Tuning a nanobody against a bacterial DUF4258 protein

The target was a small bacterial DUF4258 domain-containing protein, and the binder was a 116-residue nanobody.

Target sequence: MDKPIRFDRHAKRRMKWRKISEEEVFSVINEPDKSETSIKGRINLYKGIGQRYLKVTYKEFSKEILIISVVDKGGV

Starting nanobody: QLQLVESGGGLVQAGGSLRLSCTASGSRRGMGWFRQGPGKEREFVAYIGLSPNLTYYADSVKGRFTISRDNAKNTLYLQMNSLKSEDTAVYYCAAYSDGSGKASVWGKGTRVTVSS

Modelled complex:
Amino acid sequence: MDKPIRFDRHAKRRMKWRKISEEEVFSVINEPDKSETSIKGRINLYKGIGQRYLKVTYKEFSKEILIISVVDKGGV
Amino acid sequence: QLQLVESGGGLVQAGGSLRLSCTASGSRRGMGWFRQGPGKEREFVAYIGLSPNLTYYADSVKGRFTISRDNAKNTLYLQMNSLKSEDTAVYYCAAYSDGSGKASVWGKGTRVTVSS
Repeated sequence: MDKPIRFDRHAKRRMKWRKISEEEVFSVINEPDKSETSIKGRINLYKGIGQRYLKVTYKEFSKEILIISVVDKGGV
Repeated sequence: QLQLVESGGGLVQAGGSLRLSCTASGSRRGMGWFRQGPGKEREFVAYIGLSPNLTYYADSVKGRFTISRDNAKNTLYLQMNSLKSEDTAVYYCAAYSDGSGKASVWGKGTRVTVSS
């Protein structure tokens, strides 16, 4: 059963400001450099993509994956 | 090497349905569908991950289009329902193969025309 990826509204808005594409987030989810468990069942994934070092925070639900935040750790 | 061949395009009436196929010889990867309408830039349509349980759709096609894959046949599908004239485009199958965060391998495209 396919599980859709949904982006939190604030995460998507920040991605637009930083010019981070959904495709870059897919790359982080599929092939992370590093993963770690966070609070409240959330997971942090990290990946270097070009000049960026992205941190994607998500939570898995039974019917969807929710992207809570996307941050470029290599930015200022 | 990874080769992508699309098929299933054609002429269809508005409100109709069409199923596109993409044969992907080579290794499994995250895959997507993109499209380019007349006079427009190529735009994202749908994504399916390395795990076929992870999908994502452009807002314009949510609820009407379904991406899927059959790993035994190395085939990616796009089921397009409730078609609109705005869906007229050349549809491209794509693979995410080089870690860049962008689709990097492309098929030649298959043309879909939706008439009113």

The site on the target combined strand residues I5, F7, I49 and I65, the N-terminal loop, and a helical surface bearing E22, E23, F26 and N30. Numbering runs sequentially along each chain, not by an antibody scheme, and every swap was in the binder. All structures and binding effects described here were computed, and none was measured.

Trial 1 made the swap G101S in the starting design, which served as the current lead. This glycine in CDR3, the third binding loop, lightly brushed target S21, E23, E24, S27 and I49. The prediction flagged a large affinity loss. No reliable binding pose emerged, and one plausible reading is that so close an approach left little room for a side chain.

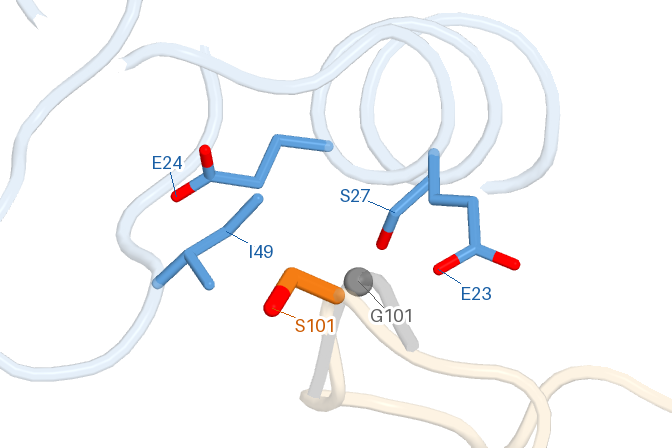
G101S beside target E23, E24, S27 and I49, with the old residue in gray, the new in orange and target residues in blue. The close-ups each come from a single predicted structure, whose polar contacts are dashed; some don't hold up in repeat predictions, and the text doesn't count them.

Trial 2 tried L54I in CDR2, where the leucine rested against target I5 and I65. It was likely a setback. The variant could not be placed with confidence. Isoleucine is just as hydrophobic but branches nearer the backbone, so shape probably mattered at this patch.

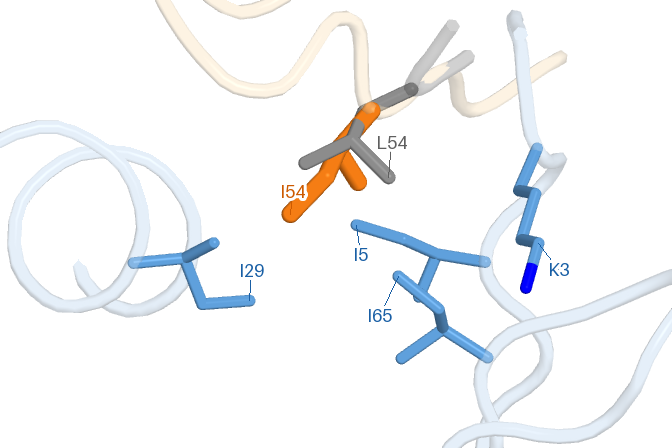
L54I among target K3, I5, I29 and I65.

Trial 3 introduced Y96N in CDR3. The tyrosine lay against target E23 and hydrogen-bonded to it. This variant was predicted to bind far worse. Its contacts were uncertain, but asparagine, though able to hydrogen-bond, was probably too short to do the tyrosine's job.

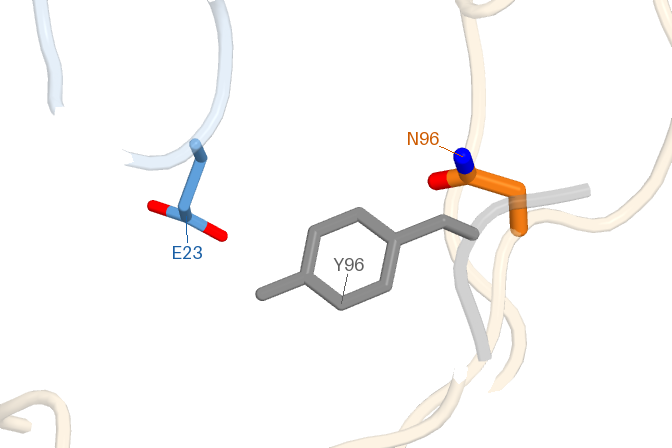
Y96N, overlaid on the earlier design's pose, with target E23.

Trial 4 combined N53L+L54F+Y96T. Binder N53 hydrogen-bonded to the backbone of target M1 and shared a backbone bond with target K3, while the leucine met target I5 and I65 and the tyrosine held target E23. The computed consequence for complex formation was a loss. With no dependable pose and three contact residues changed together, no one swap could be blamed.

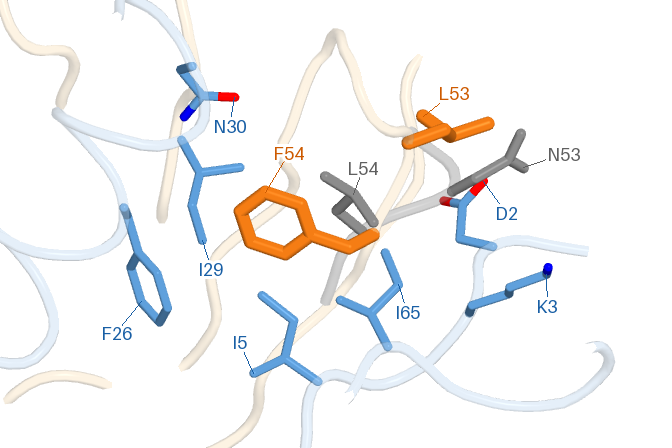
L54F and N53L with nearby target residues, including D2, K3, I5 and I65.

Trial 5 tested Y56K, just past CDR2. This tyrosine nestled against target I5, F7, E22 and F26 and hydrogen-bonded to target K12. The variant was modelled to engage the target far less strongly than the current lead did. Its placement was unresolved. Lysine presumably covered the largely hydrophobic patch poorly, and it may have been repelled by target K12.

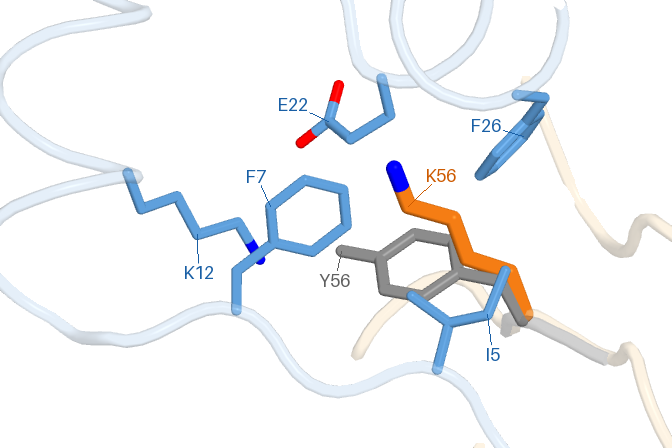
Y56K, overlaid on the earlier design's pose, with target I5, F7, K12, E22 and F26.

Trial 6 brought together R29Y+S51R+N53P. Binder R29 in CDR1 and S51 in CDR2 had no consistent target contact, while binder N53 bonded to the backbone of target M1 and K3. The set was expected to raise affinity greatly, and it became the current lead. The proline lay against target D2 in place of those hydrogen bonds, and the new tyrosine and arginine each grazed target N30. Proline restricts the backbone and may have steadied CDR2 in a binding shape, but none of these swaps was tested alone.

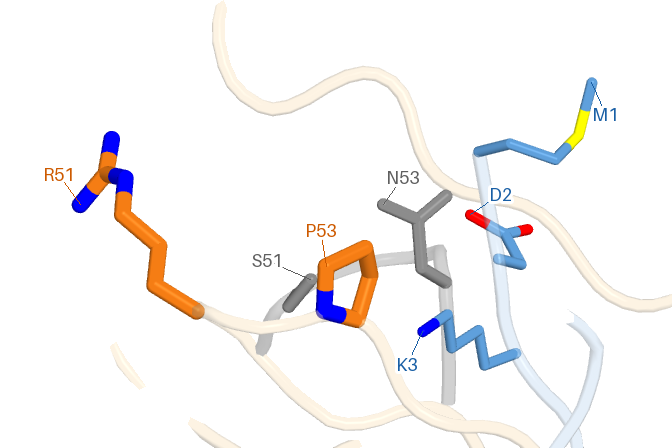
N53P and S51R with target M1, D2 and K3.

Trial 7 applied Y47M+R51T+K102H. The framework tyrosine leaned on target F26, the arginine skimmed target N30, and the CDR3 lysine just reached target E23. The calculation flagged a large drop in affinity and gave no trustworthy pose. Losing an aromatic partner for target F26 could have contributed, though the other swaps might have mattered as much.

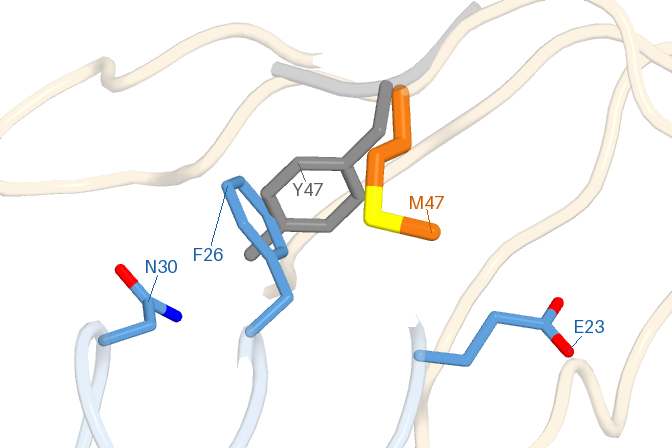
Y47M near target E23, F26 and N30.

Trial 8 made G30Q+L54I+S100T, one swap in each binding loop. The glycine lightly met target N30, the leucine now sat against target K3, I5 and I65, and the serine brushed target I49. This was likely a major setback. The complex was poorly defined. L54I had been unfavorable alone in the starting design, making it a suspect without clearing its companions.

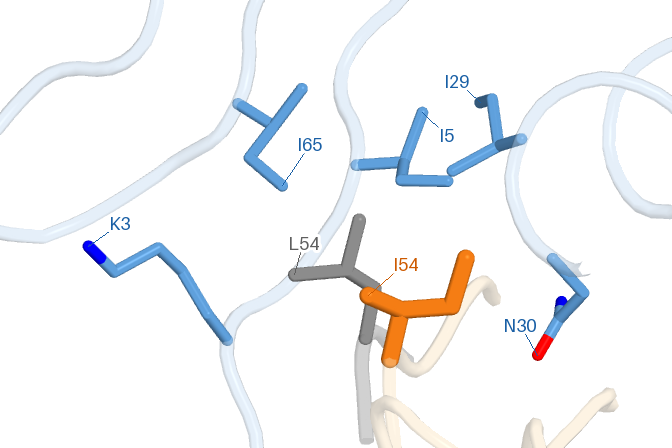
L54I with target K3, I5, I29, N30 and I65.

Trial 9 tested K102L, at a lysine with only a glancing contact to target E23. The variant was predicted to bind much worse. No clear pose remained. A positive charge near that glutamate may have helped even without tight packing, since electrostatic attraction acts over a distance.

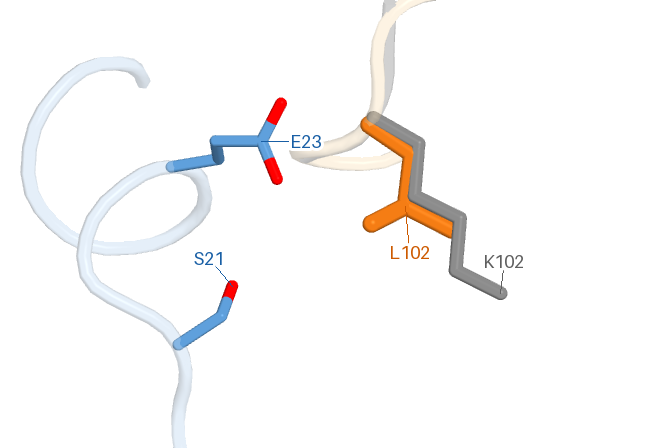
K102L beside target S21 and E23.

Trial 10 tried P52L, at a CDR2 proline with no lasting target contact. The modelled effect on complex formation was a large loss. The leucine settled against target I29 and binder R51 gained a backbone hydrogen bond to target N30, while binder L54 lost its packing on target K3. These contacts did not readily explain the size of the loss; perhaps the proline had been shaping the loop.

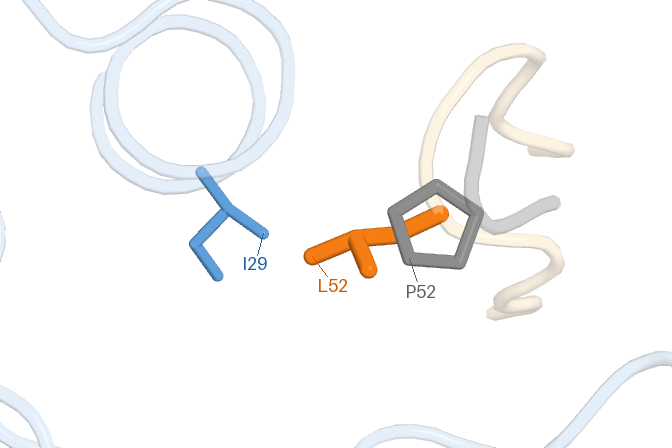
P52L next to target I29.

Trial 11 introduced L50S in CDR2, where the leucine hydrogen-bonded to target N30 through its backbone. The variant was computed to engage the target more strongly than the current lead did, and it took over that role. Serine kept the backbone bond and added a side-chain hydrogen bond to the same asparagine. A small hydroxyl group probably suited this polar neighbor better than a hydrocarbon did.

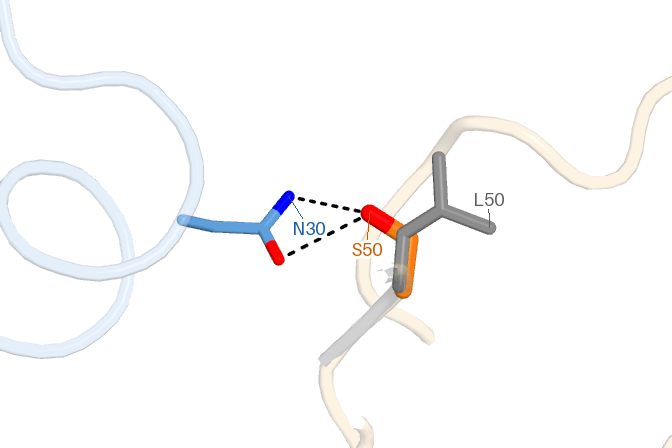
L50S beside target N30.

Trial 12 altered CDR3 with Y96N+G101P+A103G. The tyrosine pressed on and bonded to target E23, the alanine grazed that same residue, and the glycine skimmed the target helix and I49. The swaps were expected to lower affinity sharply. The new contacts could not be trusted. Y96N had already fared badly alone, and the other two swaps may have disturbed the loop's backbone.

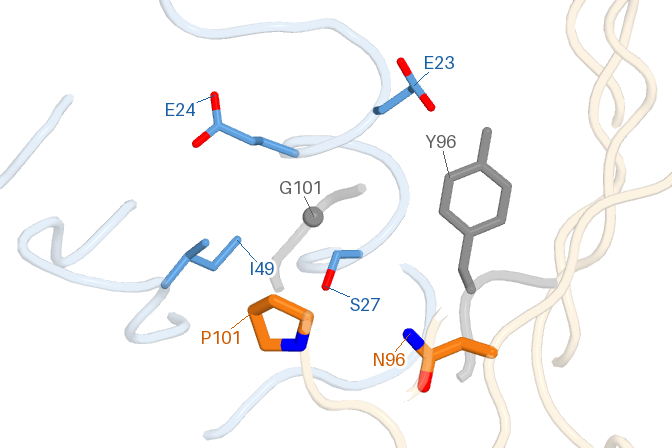
G101P and Y96N, overlaid on the earlier design's pose, with target E23, E24, S27 and I49.

Trial 13 made R28S in CDR1, where the arginine only just reached target N30 and E31. The prediction flagged a steep affinity loss. Serine held no regular target contact. Binder Y47 gained a hydrogen bond to target N30 and binder T55 packed against target D2, but binder S50 lost its side-chain bond to target N30. That loss, or weaker attraction to the acidic target E31, may have been responsible.

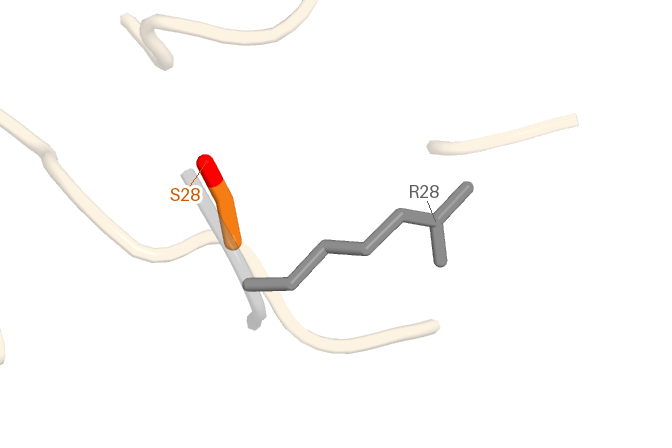
R28S, with no target residue near enough to be drawn.

Trial 14 tested Y56M, at the tyrosine that touched target I5, F7, E22 and F26 and bonded to target K12. It was likely a severe setback, and no convincing pose was found. Since both charged lysine and hydrophobic methionine fell short here, the site seemed to favor tyrosine's flat ring, its hydroxyl, or both.

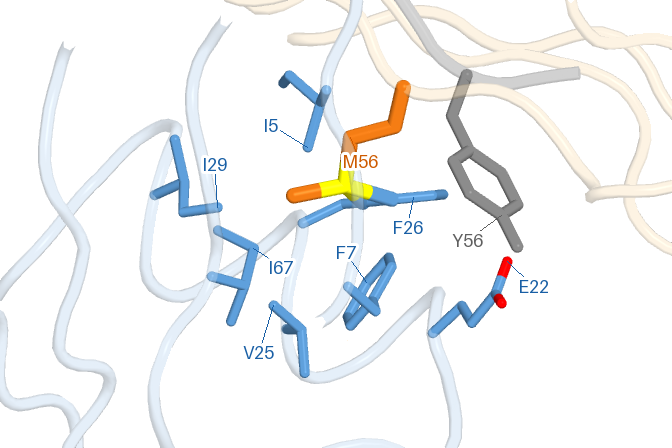
Y56M among target residues including I5, F7, E22 and F26.

Trial 15 tried S50R, replacing the serine that bonded to target N30 through both backbone and side chain. This variant was predicted to bind worse. Arginine kept only the backbone bond, as leucine had. Polarity alone was apparently not enough, and serine's short reach probably put its hydroxyl where the asparagine could use it.

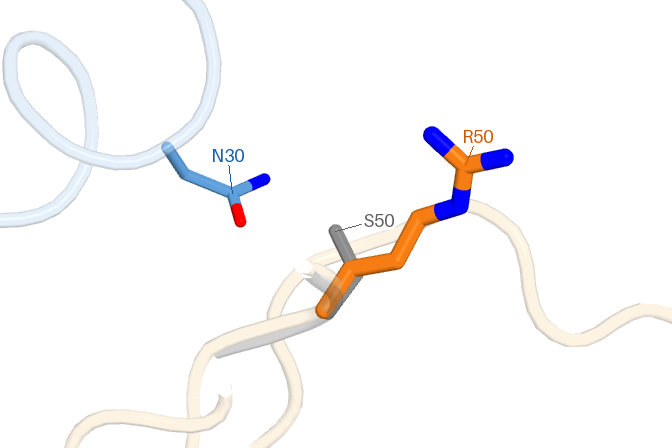
S50R beside target N30.

Trial 16 combined P52L+Y96L+S100P. The proline by now brushed target N30, the tyrosine lay against and bonded to target E23, and the serine grazed target I49. For complex formation, the computed result was a large loss. The binding arrangement was uncertain. P52L had been costly alone, and leucine at binder position 96 could offer no side-chain hydrogen bond, so several causes were plausible.

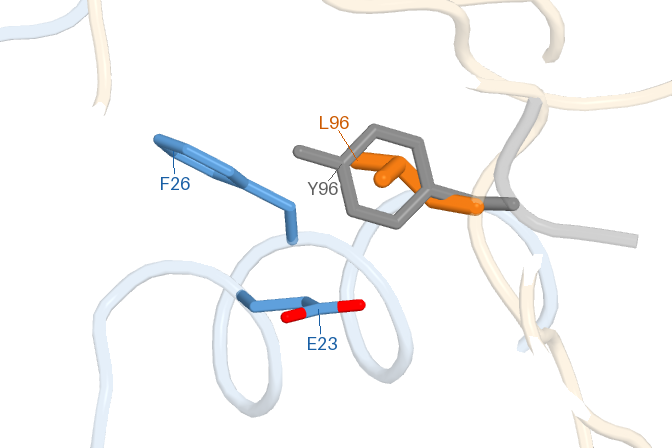
Y96L near target E23 and F26.

Trial 17 introduced L54E at the leucine seated against target K3, I5 and I65. The variant was modelled to engage the target much less strongly than the current lead did. It had no well-supported pose. Placing a charge against two isoleucines probably cost more than any attraction to target K3 could repay.

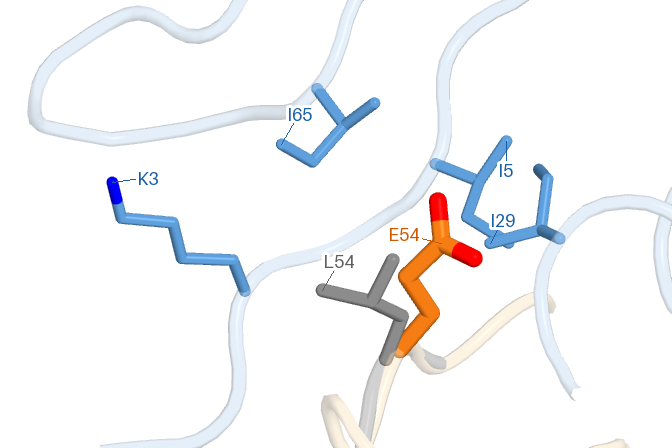
L54E, overlaid on the earlier design's pose, with target K3, I5, I29 and I65.

Trial 18 applied R51K+Y96L+G101S. The arginine touched target N30 lightly, the tyrosine held target E23, and the glycine lay close to the target helix and I49. The set was expected to lower affinity substantially. Its interface could not be resolved. G101S had been damaging alone, and removing the tyrosine's hydrogen bond may have added to the cost.

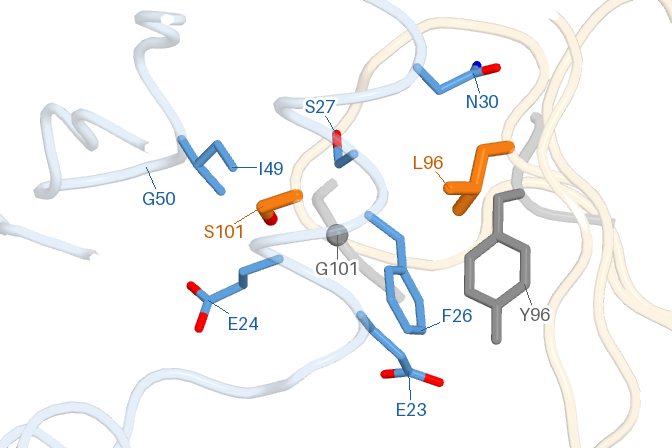
G101S and Y96L with target residues including E23, E24, F26, S27 and I49.

Trial 19 made Y47M+T55L+G101H. The tyrosine rested on target F26, the threonine paired backbone to backbone with target K3 and I5, and the glycine skimmed the target helix and I49. The calculation flagged a large affinity loss and left the pose in doubt. Histidine may have crowded a spot where even serine was unfavorable, although the three effects could not be separated.

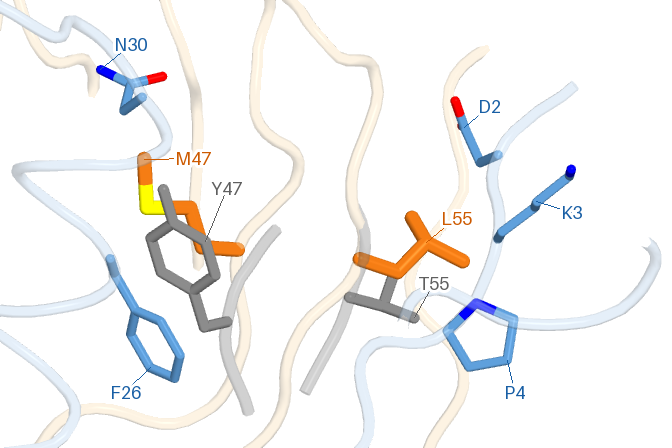
T55L and Y47M with target D2, K3, P4, F26 and N30.

The best design overall came from trial 11 and carried R29Y+L50S+S51R+N53P. It was predicted to bind far better than the starting nanobody, with a confidently modelled interface.

Final nanobody: QLQLVESGGGLVQAGGSLRLSCTASGSRYGMGWFRQGPGKEREFVAYIGSRPPLTYYADSVKGRFTISRDNAKNTLYLQMNSLKSEDTAVYYCAAYSDGSGKASVWGKGTRVTVSS

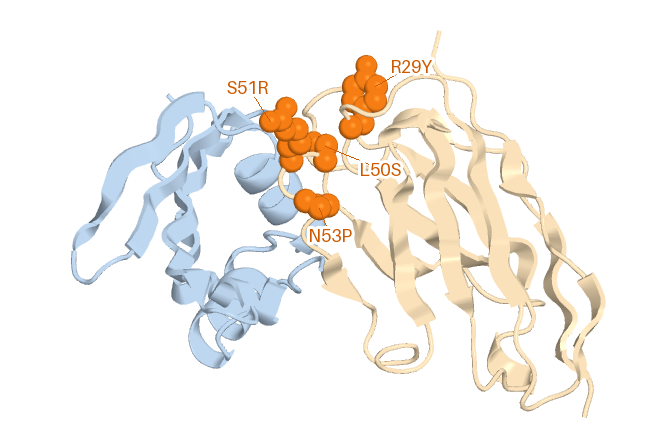
The whole final complex, with the target in pale blue, the binder in pale orange and side chains that differ from the start as orange spheres.

At the target's strands, the predictions favored leucine at binder position 54 against target I5 and I65, backbone pairing from binder T55 to target K3 and I5, and tyrosine at binder position 56 bridging strand and helix. Along the helix, they favored a small hydroxyl at binder position 50 for target N30 and tyrosine at binder position 96 for target E23. Aromatic framework residues completed the surface, with binder F34 on target E23 and binder F44 and Y47 on target F26, though none was varied alone. Binder P53, against target D2, was favored as a package with binder Y29 and R51.

The predictions argued against a charge or early branching at binder position 54, and against non-aromatic replacements at binder positions 56 and 96. They also favored keeping several binder residues that made little contact: the tiny G101, the rigid P52, and the positive R28 and K102 near the target's glutamates.